The binder covered a broad surface of glutathione S-transferase 1-like isoform X1 from Tephritidae fruit flies, running from a strand and several loops near the start of the chain to helices in its middle and near its end. The binder was a 67-residue minibinder. All structures and outcomes below came from a prediction model rather than from measurement, and real binding may differ.

Target sequence: MGKLELYAIDVSAPCRAVLLTLKALNLPYEYKLVNLMTGENRTPEYLAINPHGTVPTLVDDRVVLTDSHAIITYVVDKYGTDDSLYPTDLVLRAKVNQALFYEATVVFDRTLFSIAKPIFTNNTVVPAAKIDAVYKVYEQLESFLQAHPYFAGEQLTVADFSLVATVTTLFTYAELDMGKYPKIHEWVRRLEELPYYAEANGTGLKLYNDVVKAIGFKVLK

Starting binder: PNPRLAAKIFLRFLREKPKRSSGGHVSYTEEDIRRLEEFIETSDPQSFFRYLFLIFFFYDDDDDDDD

A model of the two together, with the target as the first chain:
Amino acid sequence: MGKLELYAIDVSAPCRAVLLTLKALNLPYEYKLVNLMTGENRTPEYLAINPHGTVPTLVDDRVVLTDSHAIITYVVDKYGTDDSLYPTDLVLRAKVNQALFYEATVVFDRTLFSIAKPIFTNNTVVPAAKIDAVYKVYEQLESFLQAHPYFAGEQLTVADFSLVATVTTLFTYAELDMGKYPKIHEWVRRLEELPYYAEANGTGLKLYNDVVKAIGFKVLK
Amino acid sequence: PNPRLAAKIFLRFLREKPKRSSGGHVSYTEEDIRRLEEFIETSDPQSFFRYLFLIFFFYDDDDDDDD
Repeated sequence: MGKLELYAIDVSAPCRAVLLTLKALNLPYEYKLVNLMTGENRTPEYLAINPHGTVPTLVDDRVVLTDSHAIITYVVDKYGTDDSLYPTDLVLRAKVNQALFYEATVVFDRTLFSIAKPIFTNNTVVPAAKIDAVYKVYEQLESFLQAHPYFAGEQLTVADFSLVATVTTLFTYAELDMGKYPKIHEWVRRLEELPYYAEANGTGLKLYNDVVKAIGFKVLK
Repeated sequence: PNPRLAAKIFLRFLREKPKRSSGGHVSYTEEDIRRLEEFIETSDPQSFFRYLFLIFFFYDDDDDDDD
């Protein structure tokens, strides 16, 4: 069994989803920071590993995975001592996958990425409609959590790790009103009580917030 | 609204990143940090954030052409 190598950076919500999962499984791994400013992700050495030059990238001997959801489901199936984080029961697994696809398409791509891309590429005026989309996501998540303590139902899964990394990153752009969204608040608090949460998600999230605050942005109504 | 300050905040995080209690090791050297410092002092802050965005948001100028 080869050593796990994770190419990552803590500011990245998809990378934090992988960190949460690896820590939950207590898996040893080597964390490999890509040197972004000198183009390490574009070197022949890194492009031989991941032709897209992106993170997260997991290397497990000859297996290379370049998508956070592929990574987290793979490591649970291969290395988990039980299946609780990615259940083998077909209905439960389908609900985990449903939440993961919702995270990837709606919460991450359509919402977080849509706001972050302009800000990080020096277009720091954000249309109010993009902030409104964040609140629509909060309403959808809150509604689901009225009936369920976790996003695949009654138990913690990798769907919660992926969603908490991305959702807490959205708080940077739209503050979570605890009176209006008490179930999201309660869900985040449950995840914050995990002994590895601060290391896996908290420190990278703080860095993200500090970076965005320093860049600055304004909302255009 | 200071992208150079944002880059310095990121550098400070790398220098001060706490050691993990189990698993995971940061794999970069003092020379990597020195190279990063030189890049931040001499480069356009926009170039720094473009690379940062490419890394954690899967940025590709042509990514929608594959649909």

The model could not place the starting binder on the target with confidence. Each round applied one or more swaps to the best design so far and was judged against it.

Round 1 combined F10->M, R12->D, Q46->R and F58->G, and the design was more likely to bind, by the model. A confident pose emerged, with M10 in the binder's first helix lying against the target's hydrophobic V11, L207 and V211. R46 in the third helix rested on target N122, G58 in the following loop grazed target T54 and V55, and D12 had no stable partner. Methionine plausibly suited its nonpolar surroundings, but no swap could be credited alone. All four were carried forward.

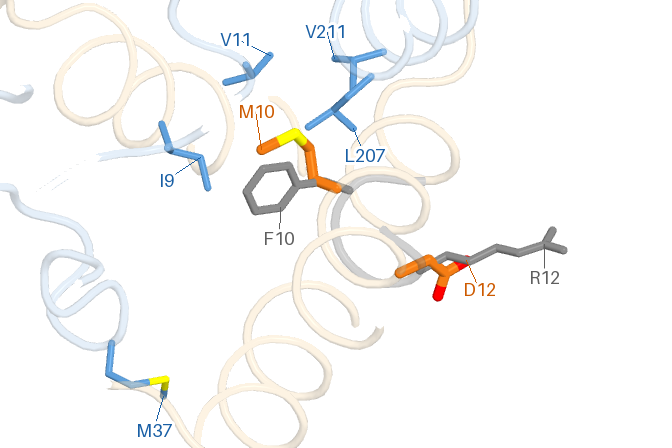
F10->M and R12->D near target V11, L207 and V211, with old side chains in gray, new ones in orange and target residues in blue. Each close-up shows one of several predicted models, with close polar atoms joined by dashes; a bond that most other predictions lack is treated as absent in the text.

In round 2, F56->M in the third helix greatly increased predicted affinity. The phenylalanine had contacted target I9, V11 and L36, with a backbone hydrogen bond to S12, whereas methionine lay against V11, S12 and F120. Binder L52 moved from target L36 onto I9 and V11, and binder D64 lost its salt bridge to target K117. The flexible chain probably fitted this recess better than a rigid ring and let L52 settle beside it. This became the best design so far.

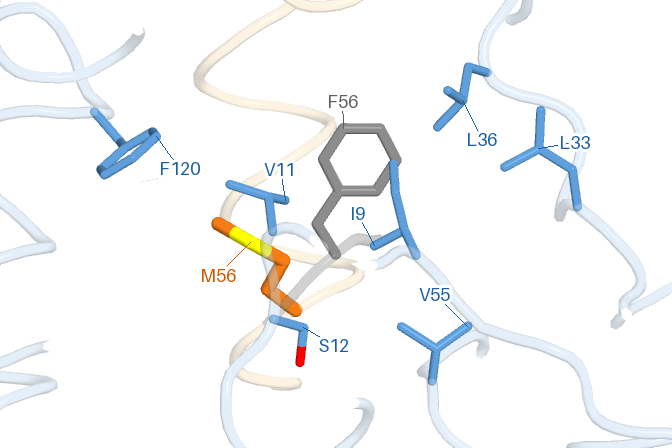
F56->M among target I9, V11, S12, L36 and F120.

Round 3 introduced G24->Y, L36->F, D63->E and D66->H, which together weakened predicted binding. Position 24, in the binder's strand, went from grazing target K23 and Y29 to resting on Y31 and L33. The strand's backbone pairing shifted toward target L33, and binder K17 and V26 left target Y31. In the second helix, F36 kept target M37 but lost target L36, while the tail residues E63 and H66 had no stable partners. The strand may have slipped into a poorer alignment, and the swaps were dropped.

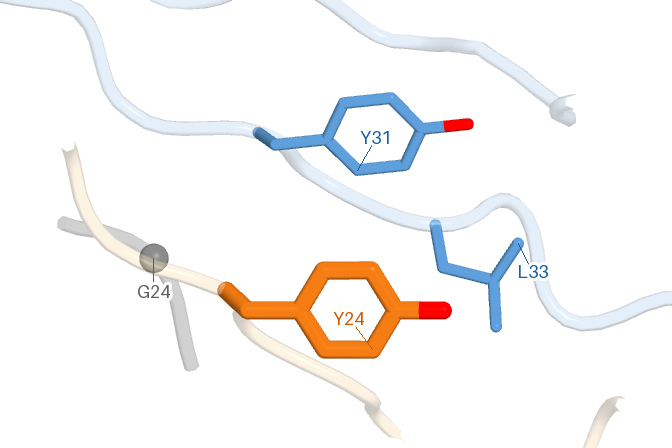
G24->Y beside target Y31 and L33, with the old binder overlaid on the new pose.

A6->G, F13->E, F39->M and D61->E, tested in round 4, were expected to hurt considerably. In the first helix, A6 had nestled against target V211, A214 and I215, but glycine only brushed V211 and A214. F13 had covered target D10, T203 and L207, and glutamate kept L207 while bringing a negative charge close to D10. M39 retained target M37 but not T38, and E61 lost a faint contact with target F113 and K117. Charge repulsion and thinner packing were likely contributors, and the set was discarded.

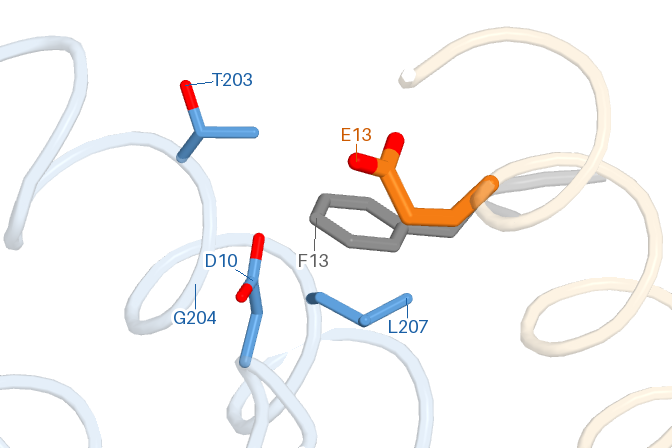
F13->E near target D10, T203 and L207.

Round 5, with V26->L, Y51->F, F53->H and M56->F, left the design far less likely to bind, by the model, and it no longer had a confident pose. Previously, V26 had rested on target Y31, Y51 on L36, G39 and N41, and F53 on F113, A116, K117, F120 and T121. The swaps made the ring at 53 more polar, removed the hydroxyl at 51 and reversed the gain of round 2. Their shares of the loss could not be separated, and none was kept.

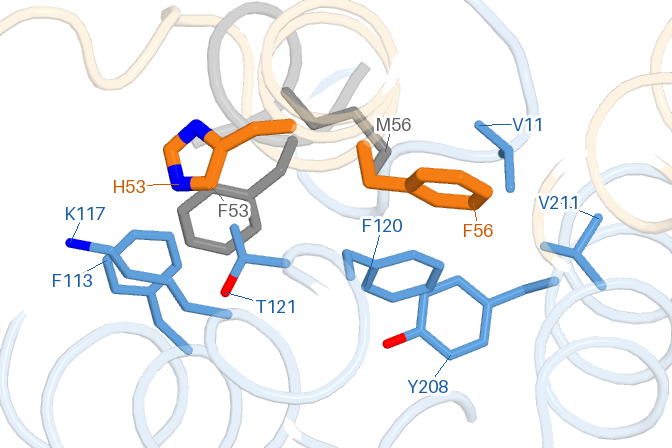
M56->F and F53->H with target V11, F113, K117, F120 and T121.

Round 6 tested L36->F alone, and predicted affinity decreased. Both side chains contacted the target's L36 and M37, and binder I55 gained a contact with target V34, so the contacts did not explain the decline. Leucine was retained.

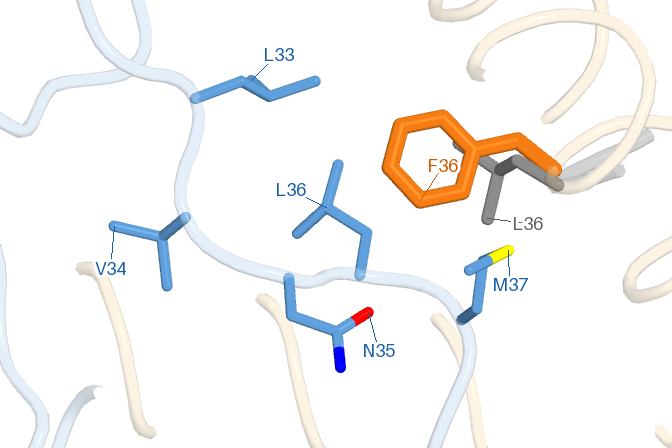
Binder L36->F against the target loop from L33 to M37.

In round 7, F13->H, V26->L, F49->L and I55->M were predicted to impair binding severely. H13 formed a hydrogen bond to target D10 and kept L207 but lost T203. F49, in the third helix, had spanned target F120, V211 and I215, whereas leucine reached only I215. L26 stayed on target Y31, and M55 traded target N41 for V34 and L36 while keeping its hold on V55. Binder A6, S27 and Y28 also lost contacts. Reduced aromatic packing may have outweighed the new hydrogen bond, and the design was set aside.

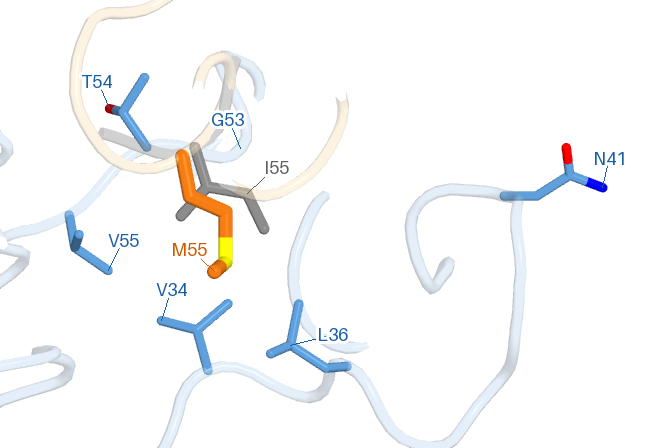
I55->M near target V34, L36, N41 and V55.

Round 8 brought S21->D, G23->D, V26->L and Y51->V, and predicted binding was much weaker, with no pose the model could settle on. In the binder's loop, S21 had grazed target E199, and G23 had grazed K23, P28 and Y29. An aspartate near E199 could have been repelled, and valine was probably too short to cover the loop beneath Y51. L26 had been compatible with a pose in round 7, making it an unlikely sole cause. The swaps were rejected.

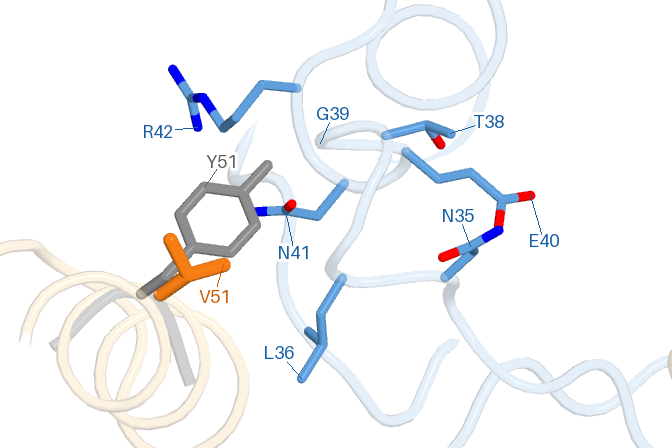
Y51->V beside the target loop containing L36, G39 and N41.

D32->N, in round 9, was expected to hurt. Neither residue at this position in the second helix made a lasting contact with the target, leaving the result unexplained by the interface. Aspartate stayed.

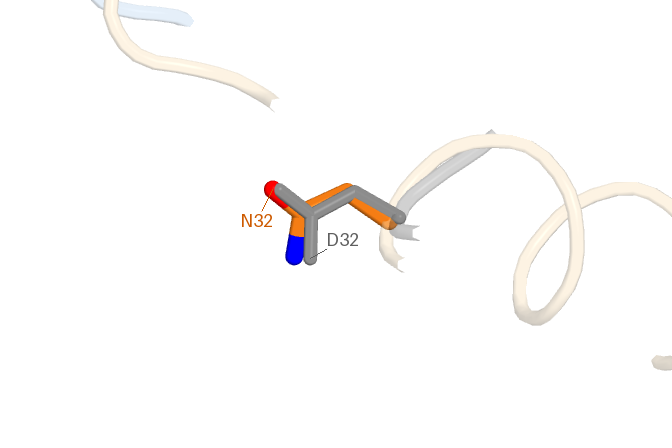
D32->N, with no target residue close enough to be drawn.

With S27->G, Y28->F, Y51->L and L54->A in round 10, predicted affinity fell sharply. S27, just past the binder's strand, had lain against target E30 and K32 and formed a backbone hydrogen bond with Y31, all of which glycine lost. F28 kept target L33 but left Y31, as did binder V26. L51 only skimmed target L36 and R42, and A54 lost a marginal contact with N41 and T54. Both the strand and the third helix appeared to have loosened, and nothing was carried forward.

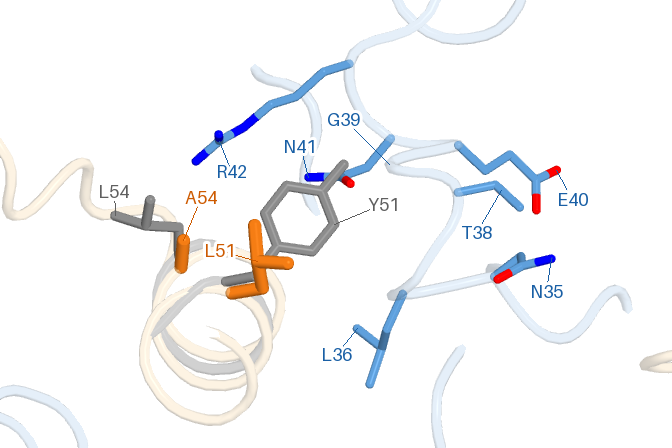
Y51->L and L54->A near target L36, G39, N41 and R42.

Round 11 made the swap D60->P, and predicted binding was essentially unchanged. The aspartate, in the binder's tail, had only brushed target K117, and proline had no stable partner. That contact apparently mattered little, and the best design so far stood.

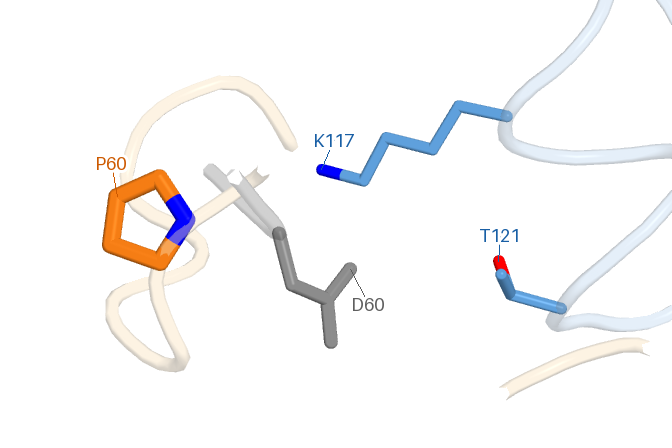
D60->P near target K117 and T121.

In round 12, I9->V in the first helix was predicted to impair binding greatly. Both residues lay against target D210, but binder A6 lost target V211, M10 lost V11, and K17 lost its salt bridge to D10. New contacts from binder N2 to target I215, and from R20 to D10 and Y31, did not compensate. Removing a single methylene group may have reseated the whole helix, and isoleucine was kept.

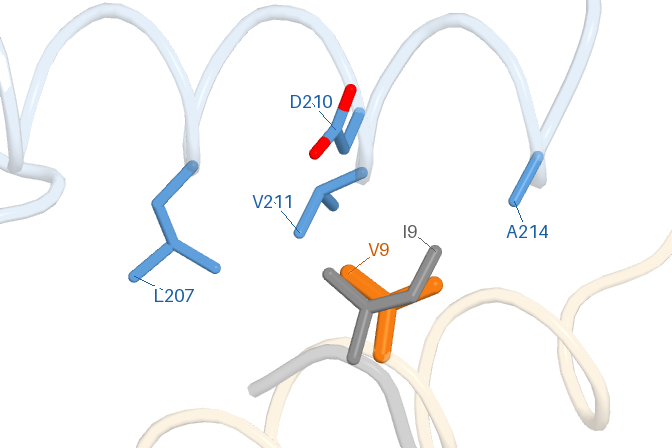
I9->V beside target L207, D210, V211 and A214.

N2->H, in round 13, was expected neither to help nor to hurt. Both residues, near the binder's amino terminus, formed a backbone hydrogen bond with target A214, which presumably made the side chain unimportant. The swap was not adopted.

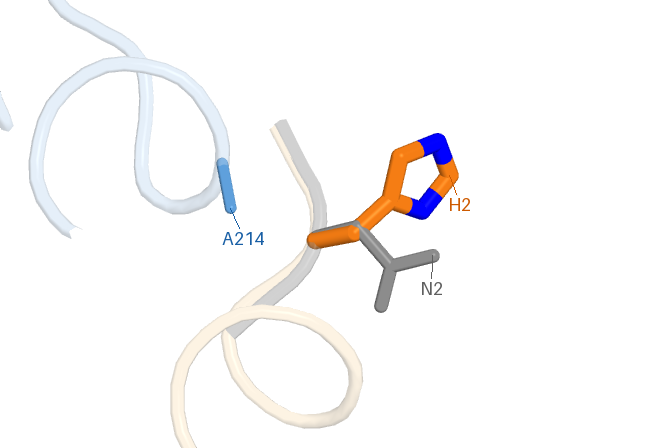
N2->H next to target A214.

Round 14 tested H25->S, and predicted affinity stayed about the same. In the binder's strand, histidine had paired through its backbone with target Y29 and Y31, and serine kept only the Y31 pairing. The bond to Y29 thus seemed dispensable, although H25 remained in place.

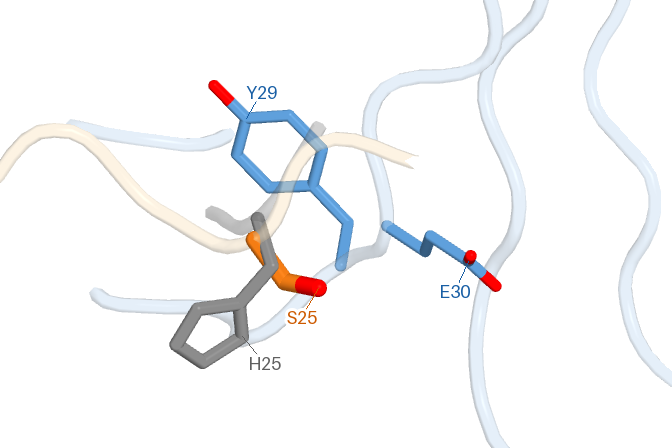
H25->S alongside target Y29 and E30.

Round 15 combined P1->F, K17->R, H25->N and M56->Y, giving a design far less likely to bind, by the model. F1 turned a faint terminal contact into packing on target T124 and I215. R17 preserved the salt bridge to target D10 and the contact with Y31, and N25 paired with Y31 as serine had. Y56, however, lost target V11 and F120 and only grazed S12 and V55, while binder L52 left I9 and V11. This was consistent with a ring fitting poorly at 56, though that swap was not isolated. The set was dropped.

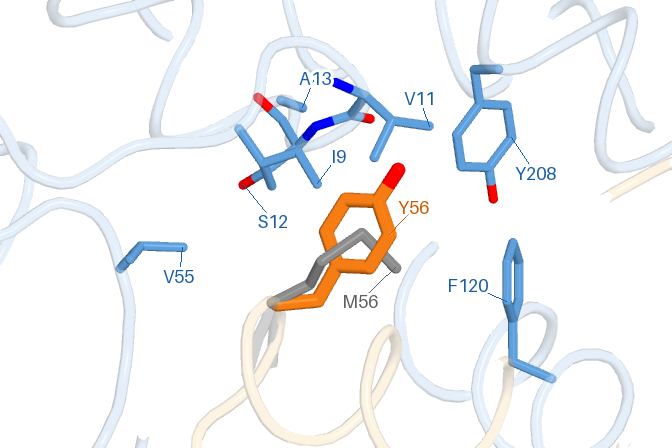
M56->Y among target I9, V11, S12, V55 and F120.

In round 16, F49->Y made predicted binding much weaker. The tyrosine kept target F120 but left V211 and I215 for T121 and N122, forming a hydrogen bond to the latter. Binder L52 also lost target I9, and S27 lost K32. The hydroxyl probably drew the ring away from a hydrophobic site, at a cost the new bond could not repay. Phenylalanine was retained.

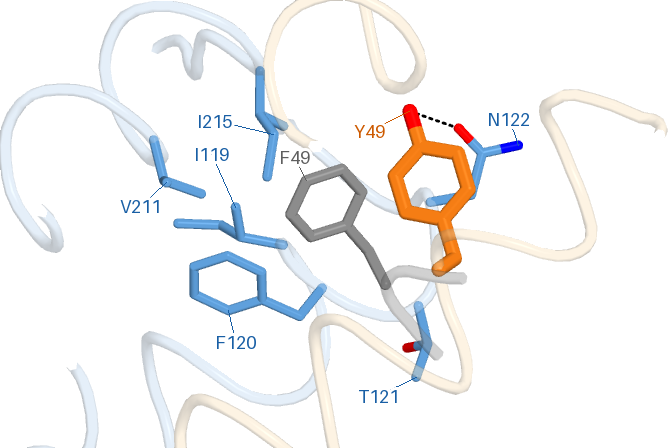
F49->Y between target F120, N122, V211 and I215.

S27->G alone, in round 17, was expected to hurt greatly. As in round 10, the contacts with target E30, Y31 and K32 disappeared, and binder V26 left Y31. Binder M10 also lost target V11 and V211, despite small rearrangements that added contacts for L52 and I55. Glycine can form the same backbone bond, so its flexibility and missing side chain were the likely causes. Serine stayed.

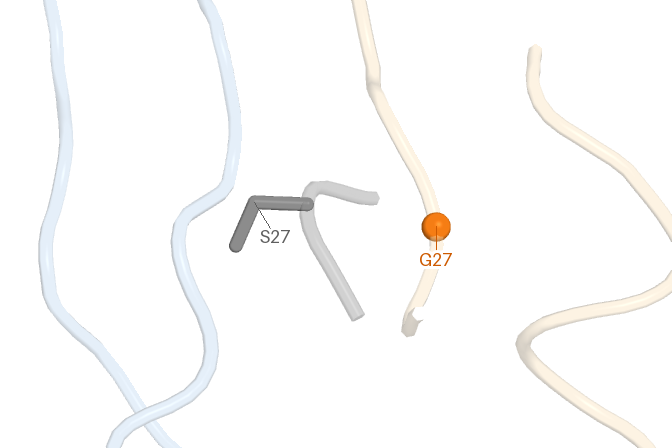
S27->G, with the old binder overlaid on the new pose and no target residue near enough to be drawn.

Round 18 introduced I55->S in the third helix, and predicted affinity decreased. Serine kept the backbone hydrogen bond with target V55 but lost the side-chain packing on N41 and V55. Binder L52 took up contact with target L36 as the binder's own L36 lost it. The backbone bond alone seemed insufficient, and the swap was rejected.

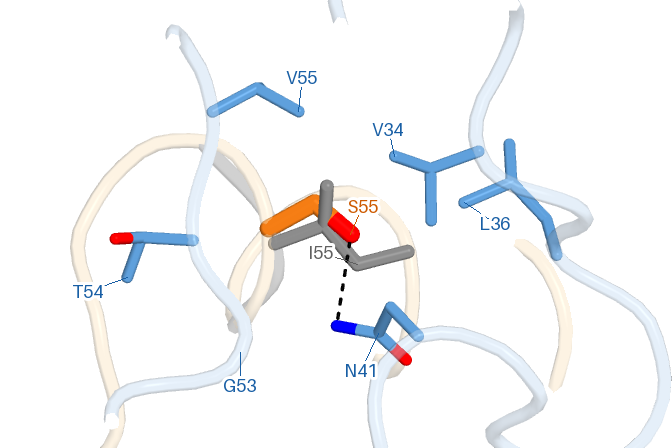
I55->S near target L36, N41 and V55.

The best design overall came from round 2 and carried F10->M, R12->D, Q46->R, F56->M and F58->G. It had a confident predicted interface and was far more likely to bind than the start, by the model.

Final binder: PNPRLAAKIMLDFLREKPKRSSGGHVSYTEEDIRRLEEFIETSDPRSFFRYLFLIMFGYDDDDDDDD

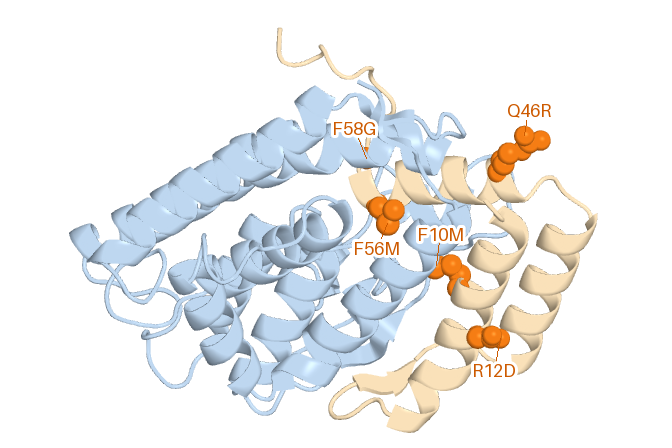
The final complex, with the target in pale blue, the binder in pale orange and side chains that differ from the start as orange spheres.

Overall, the predictions favored close nonpolar packing on this target, supported by backbone pairing at its strand. Single swaps supported a flexible methionine at binder position 56 against target V11, S12 and F120, and phenylalanine at 49 across F120, V211 and I215. They also supported isoleucine at 9 against D210, isoleucine at 55 against N41 and V55, leucine at 36 against L36 and M37, and serine at 27 along E30 to K32. Binder A6, M10, F13, K17, Y51, L52, F53 and F57 completed the core of the modelled interface, mostly through nonpolar or aromatic packing, with K17 countering the charge of target D10. Their individual contributions were not isolated.

The predictions disfavored rings at binder positions 36 and 56, a hydroxyl on the ring at 49, smaller side chains at 9 and 55, glycine at 27 and, for unclear reasons, asparagine at 32. Acidic residues near target D10 or E199 were suspect, though tested only in combination. Binder positions 2, 25 and 60, which engaged the target through the backbone or hardly at all, tolerated the single swaps tried.